# Editing a minibinder against a TMA16 homolog

The target is translation machinery-associated protein 16 homolog, from Endopterygota. Its binding site is largely helical and joins two stretches far apart in sequence, with isoleucine and leucine set among many arginines and lysines.

Target sequence: MPNLKKNMEKLKHPNSRKTMSLSKKMKRCEKRDQSKIGTHIKQNLIGEKIMWFKERLPEECTVLNKEQTLQLIETYLSRFDEELEQIALKNSVGQRKNRQHASREDIINITKKREHEEFETCGLEMPDLMDQHQMQVLKSWNGELRFLQHFKLKRIARKHLI

Starting minibinder, 90 residues: NREEAERRLVNVLRYFLELFRRRADGDDAKIKEKILERFIKMAKDGEITEEDYKDLMIFLYENLDELEDYNDEDEEKFEELYELYEELFQ

Here is the predicted structure of the unmutated complex.
């Protein structure tokens, strides 16, 4: 985690609530990821994310440039917007069995907030769409989680693309 | 049996609800509490589906890192949630 330590040093405000929260968040993610249960959940989440990017690559590209990468990430971060619109439509007709929709809506909004915060700070973990080798790995991947080890995922932040 | 597994699920969810109430610090702490309260009600009513349970596990996995003083007991409770998934839906 050298990028995490570098980001903490750049913040240089140990009393900053945001700086301390990010540090704690990263340490807990590492511990939880190492557990047997955390590994299973992480592999499924990573696999879904990688497949999302694979399915939305431009035809006949070898790599993406910074602008193309930024645009695709912004599309990824807003991927739940259509579902949120459907939930809002169903709520306008006053359905009494909305408990599942209410939880799903709140879960989506918390997820969007977290992913946006990651992209603005430590970076969103994803395939490196600007690296030719990693793009070849992505294009040849058949979706099987046992082959995830062939990816060298990177944390890509907005500041790296502008 | 299924009724015992559902009672254990409610107890695990109450453990995490109390954890969020005491330790969560953030703008969305109350929303996370409401999410857990709804899952507790669904579990008590026997209405939790496999898809609801997957949403719950992912929600907790992604949000436990905001808890101050996360410890081995907290991790054991999270692992119990996964064991209950297998009992309820295998």
């Amino acid at each position: 985690m050298p990028n995490l330590k570098k980001n903490m040093e750049k913040l240089k405000h140990p009393n900053s609530r945001k700086t301390m929260s990010l540090s704690k968040k990263m340490k807990r993610c590492e511990k939880r990821d190492q557990s047997k249960i955390g590994t299973h959940i992480k592999q499924n989440l990573i696999g879904e994310k990688i497949m999302w990017f694979k399915e939305r690559l431009p035809e006949e590209c070898t790599v993406l440039n910074k602008e193309q990468t930024l645009q695709l990430i912004e599309t990824y971060l807003s991927r739940f917007d259509e579902e949120l619109e459907q939930i809002a439509l169903k709520n306008s007709v006053g359905q009494r069995k909305n408990r599942q929709h209410a939880s799903r809506e709140d879960i989506i909004n918390i997820t969007k907030k977290r992913e946006h915060e990651e992209f603005e700070t430590c970076g969103l973990e994803m395939p490196d769409l600007m690296d030719q080798h990693q793009m070849q790995v992505l294009k040849s991947w058949n979706g099987e989680l046992r082959f995830l080890q062939h990816f060298k995922l990177k944390r890509i932040a907005r500041k790296h693309l502008i | 049996n299924r009724e015992e597994a559902e009672r254990r699920l409610v107890n695990v969810l109450r453990y995490f609800l109390e954890l969020f109430r005491r330790r969560a610090d953030g703008d969305d702490a109350k929303i996370k509490e409401k999410i857990l309260e709804r899952f507790i009600k669904m579990a008590k009513d026997g209405e939790i589906t496999e898809e609801d349970y997957k949403d719950l596990m992912i929600f907790l996995y992604e949000n436990l890192d905001e808890l101050e003083d996360y410890n081995d007991e907290d991790e054991e409770k999270f692992e119990e949630l996964y064991e209950l998934y297998e009992e309820l839906f295998q």

All structures and binding outcomes here come from computation, and none has been measured.

At the start, binder helix 2 lies along target A102 to I110, helix 4 meets target K31 to I41, and helix 3 reaches both stretches. Each mutant is made from, and compared with, the best binder so far, called the parent.

## L to Y at position 64

Tyrosine here is predicted to boost binding. The leucine only grazes target R28 and R32, whereas Y64 hydrogen-bonds to target S35 and rests against I37. Its longer reach and hydroxyl probably suit this loop, where polar and nonpolar groups sit close together. This mutant becomes the parent.

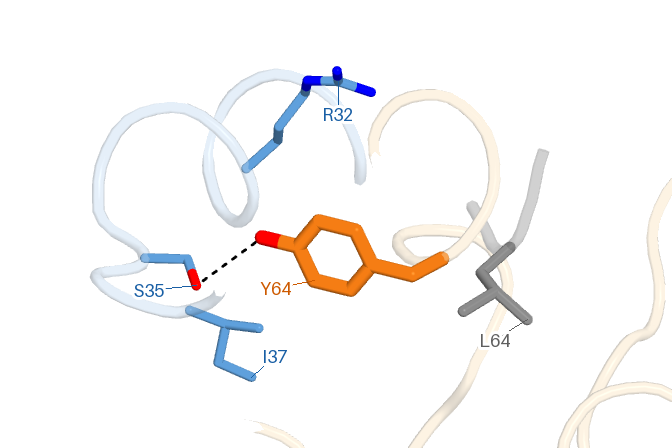
L to Y at position 64 beside target R32, S35 and I37, with the old side chain gray, the new orange and the target's residues blue. The close-ups each come from a single predicted structure, whose polar contacts are dashed; a bond that most other predictions lack is treated as absent in the text.

## T to L at position 49, F to V at position 78

Together, leucine and valine diminish predicted binding. Position 49 hardly reaches target Q100 either way. Binder F78 covers target I37, G38 and I41, while valine merely brushes G38, a likely cost, though the edits are not separated.

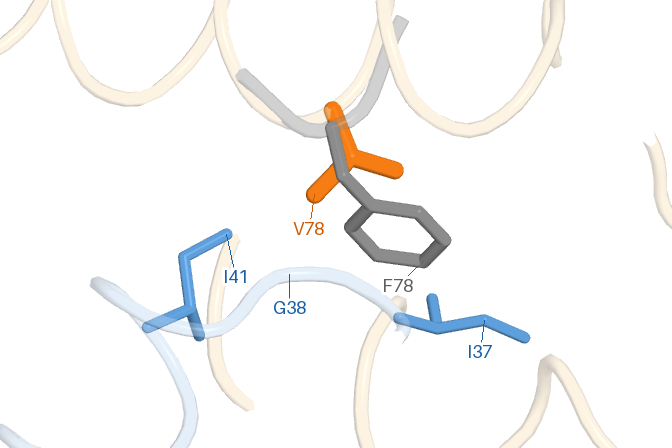
F to V at position 78, with target I37, G38 and I41.

## R to Y at position 38, D to I at position 65

This pair leaves predicted binding about the same. Binder Y38 still lies against target A102 and S103 but loses the salt bridge to D106. Binder I65 trades bridges to target R32 and R114 for packing against R32. The parent stays.

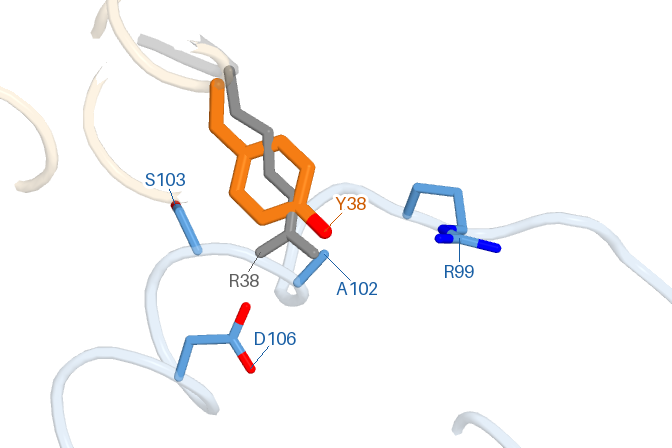
R to Y at position 38, with target R99, A102, S103 and D106.

## D to N at position 25

Asparagine makes little difference to predicted binding and is not kept. Removing the charge loses salt bridges to target K24 and R28, suggesting that they add little net stability, as is common where water competes.

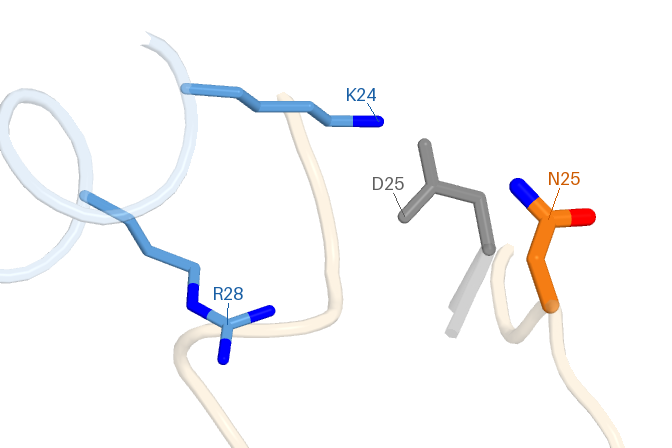
D to N at position 25, with target K24 and R28.

## F to L at position 78

With leucine, predicted binding holds roughly steady. It keeps contact with target I37 while giving up G38 and I41, so a sizeable nonpolar group may be enough here. The parent retains F78.

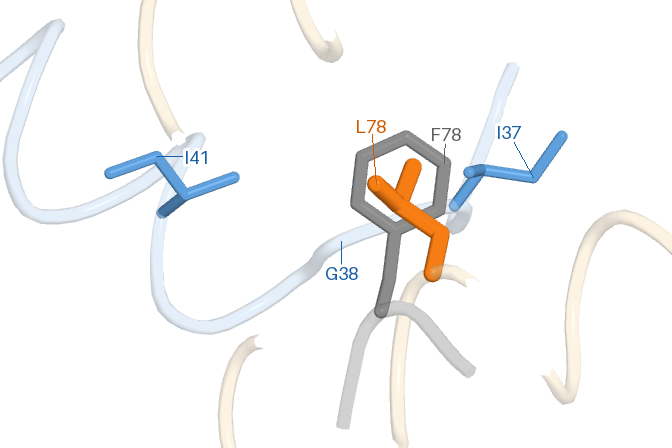
F to L at position 78, with target I37, G38 and I41.

## E to F at position 51, D to E at position 74

These edits are predicted to boost binding, and both carry forward. Binder E51 has no stable partner, but F51 lies against target R104, and arginine's flat, charged end is a good match for an aromatic ring. Position 74 only skims target I37 before and after, so F51 is the likelier contributor, although it is not tested alone.

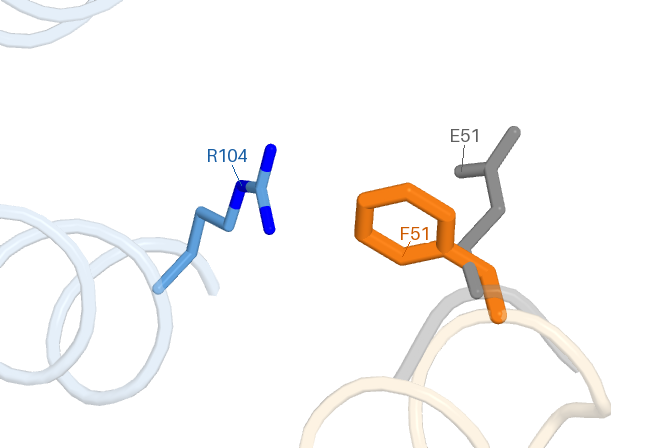
E to F at position 51, with target R104.

## M to F at position 57

Phenylalanine here is predicted to diminish binding. Both side chains sit against target I41, so the contacts do not explain the loss.

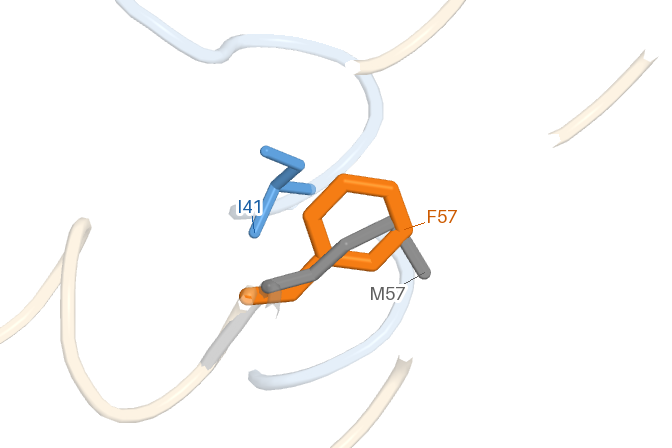
M to F at position 57, with target I41.

## E to L at position 62, Y to L at position 64

Predicted binding diminishes with these leucines. Binder L62 reaches target T111 but cannot keep the salt bridges to R32 and R114, although binder E66 picks up the latter. Reverting position 64 gives up target S35 and I37, consistent with the earlier advantage of tyrosine.

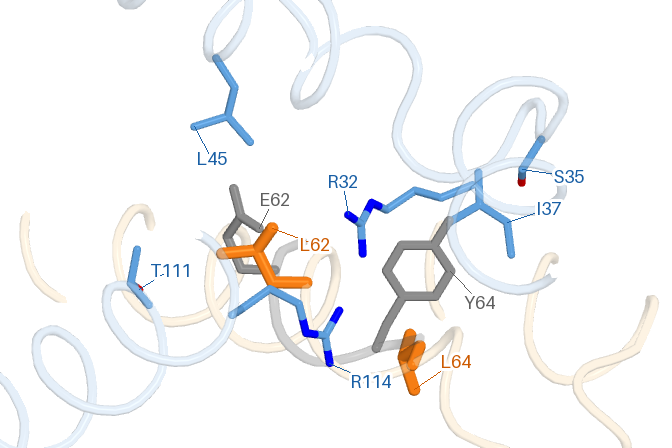
E to L at position 62 and Y to L at position 64, with target R32, S35, I37, L45, T111 and R114.

## R to H at position 38, D to I at position 65

This combination is expected to diminish binding. Binder H38 hydrogen-bonds to target S103 but gives up A102 and D106, while binder I65 loses the salt bridge to target R32. The bond from binder Y64 to target S35 also goes. Because the parent has changed since the similar tyrosine mutant, histidine cannot be singled out.

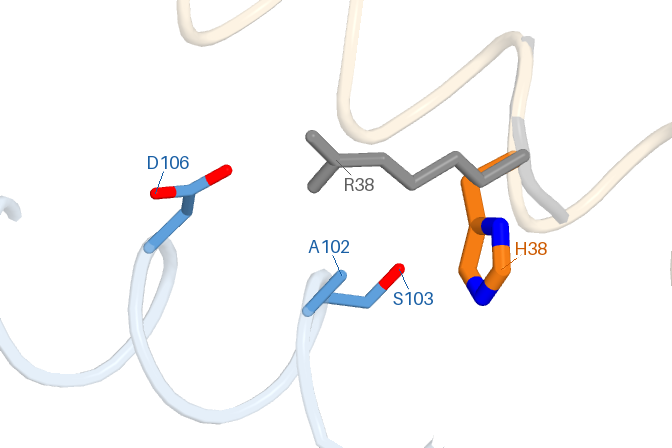
R to H at position 38, with target A102, S103 and D106.

## F to E at position 78, Y to I at position 82

Glutamate with isoleucine is predicted to diminish binding sharply. Binder E78 keeps only target I37, and binder I82 loses the tyrosine's contact with target H40. Placing a charge against a nonpolar patch is probably costly. Farther away, binder F51 leaves target R104, and binder Y64 loses its hydrogen bond.

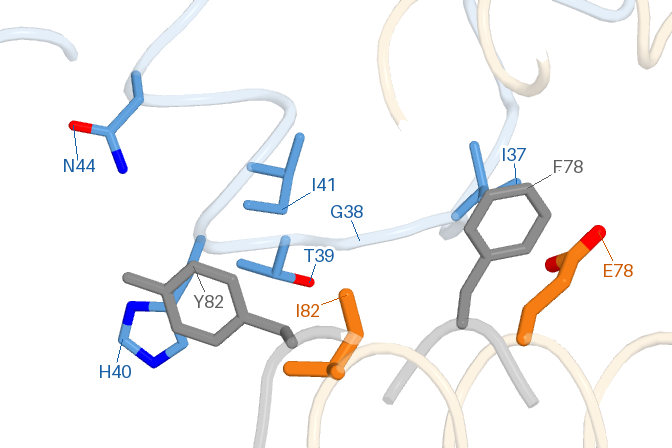
F to E at position 78 and Y to I at position 82, with target I37 through I41 and N44.

## D to Q at position 55, E to Y at position 79

Predicted binding is greatly diminished by these edits. In the parent, D55 forms a salt bridge with target R104 and touches I107, while binder E79 scarcely meets target H40. Losing that bridge is a plausible cause, but the mutant cannot be placed reliably on the target, so its contacts are unknown.

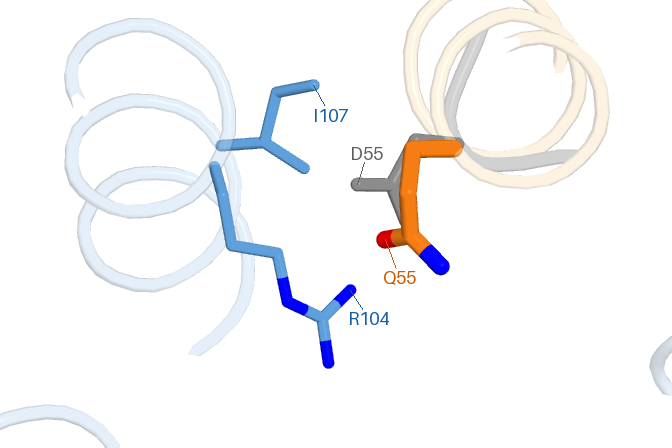
D to Q at position 55, overlaid on the parent's pose, with target R104 and I107.

## E to Q at position 68, L to M at position 81

This pair is predicted to diminish binding. Binder E68 makes a salt bridge to target K24 and a backbone hydrogen bond to K31, and glutamine keeps neither. Position 81 also loses its faint contact with target I41.

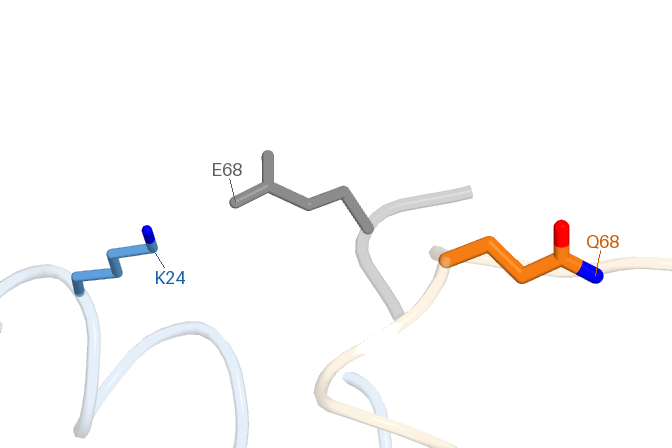
E to Q at position 68, with target K24.

## K to L at position 32, M to G at position 57

Leucine with glycine diminishes modelled binding. Position 32 nearly loses target I110, and position 57 nearly loses target I41. Glycine may also loosen the helix, though the contributions cannot be separated.

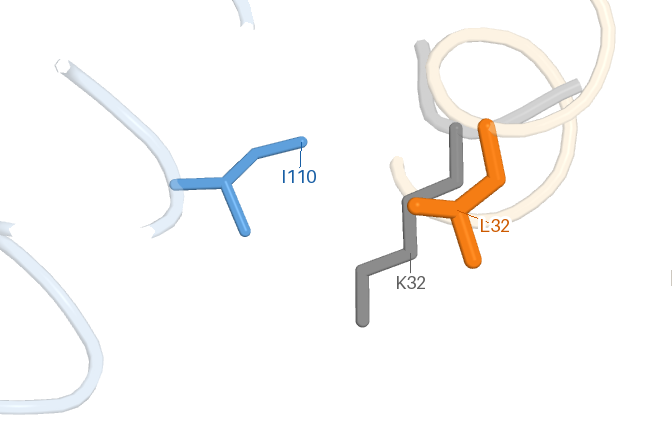
K to L at position 32, with target I110.

## F to M at position 39

Methionine leaves predicted binding essentially unchanged and is not kept. The ring rests on target I107, whereas methionine only grazes it and S103, suggesting that the ring is not critical.

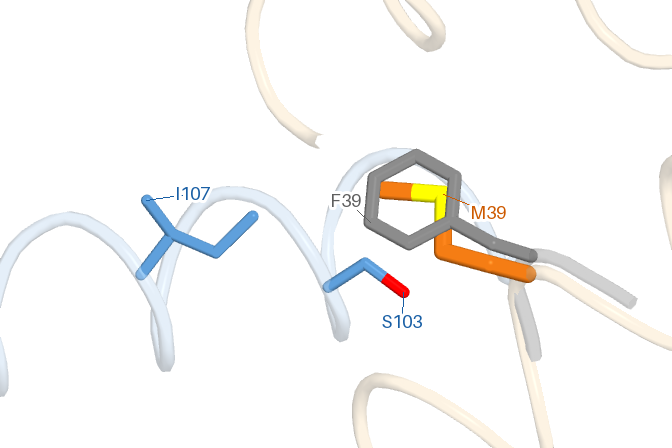
F to M at position 39, with target S103 and I107.

## Y to R at position 70

Arginine is expected to diminish binding. It still touches target I37, but binder Y64 loses its bond to target S35. An added positive charge may also be unwelcome beside this basic stretch.

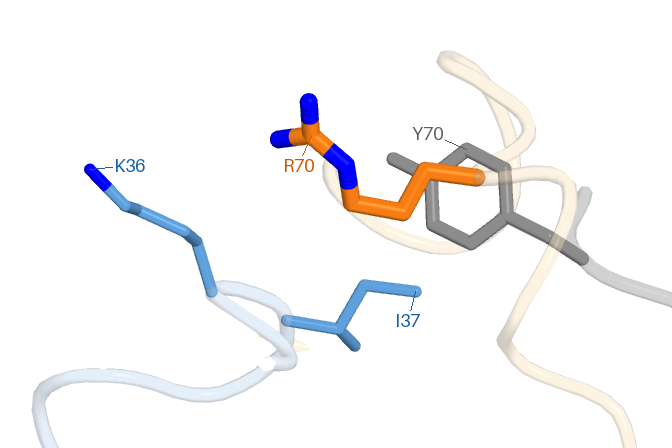
Y to R at position 70, with target K36 and I37.

## E to Y at position 66, Y to I at position 70

These edits have no clear effect on predicted binding. Binder E66 hardly engages the target, while Y66 spreads over target K31, R32, S35 and I37. Position 70 keeps target I37. Losses elsewhere, including the binder Y64 hydrogen bond, may offset the new packing. The parent stays.

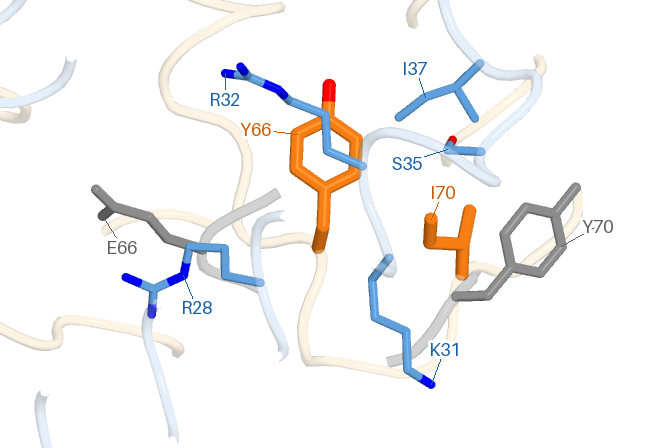
E to Y at position 66 and Y to I at position 70, with the parent overlaid on the new pose beside target R28, K31, R32, S35 and I37.

## I to V at position 35, F to L at position 59

These smaller side chains are predicted to boost binding, and both are kept. Binder V35 retains target D106 and I107, while binder L59 leaves target I107 and only skims I110. Those contacts do not explain the gain. The helices may settle differently, since binder K54 now forms a salt bridge with target E48, and binder Y61 and L81 meet target G38 and I41, respectively.

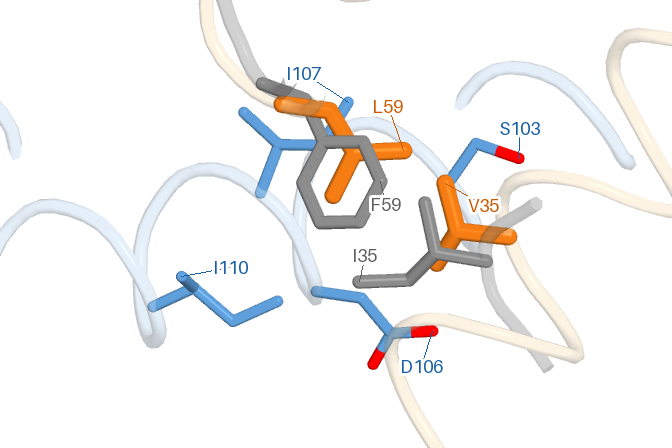
I to V at position 35 and F to L at position 59, with target S103, D106, I107 and I110.

## I to V at position 31, E to R at position 62

Valine with arginine diminishes predicted binding. Position 31 still touches target D106. The charge reversal at 62 swaps a salt bridge with target R32 for one with E115, and may bring repulsion from target R32 and R114.

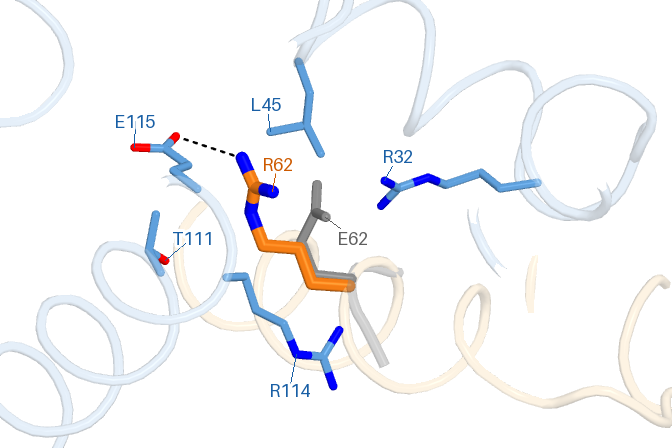
E to R at position 62, with target R32, L45, T111, R114 and E115.

## The resulting design

The best design carries L to Y at position 64, E to F at position 51, D to E at position 74, I to V at position 35 and F to L at position 59. Together they are predicted to boost binding greatly over the start, with a confidently modelled interface.

Final sequence: NREEAERRLVNVLRYFLELFRRRADGDDAKIKEKVLERFIKMAKDGEITEFDYKDLMILLYENYDELEDYNDEEEEKFEELYELYEELFQ

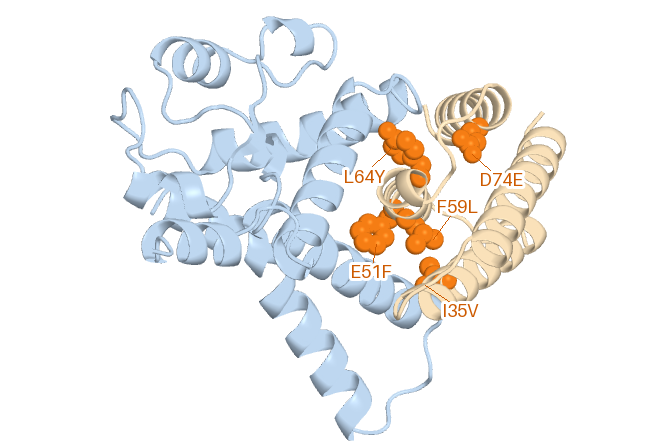
The final complex, with the target pale blue, the binder pale orange and side chains that differ from the start as orange spheres.

## What this target wants

The predictions favor aromatic and nonpolar cover from target I37 to L45, supplied by binder M57, I58, Y61, Y64, F78 and Y82. Tyrosine at 64, which also bonds to target S35, is the clearest individual gain. Position 78 accepts phenylalanine or leucine, while 57 prefers methionine to phenylalanine.

Around target R104, they favor a ring at binder 51 and an acid at 55, with another acid at 62 near target R32 and R114. Near target I107, modest aliphatic residues at binder 35 and 59 do well. All these preferences come from paired edits.

The predictions argue against removing those acids, putting arginine at 70, or stripping the packing at 57, 78 and 82. Extra contacts alone do not ensure better predicted binding, and some salt bridges, such as those of binder D25, appear dispensable.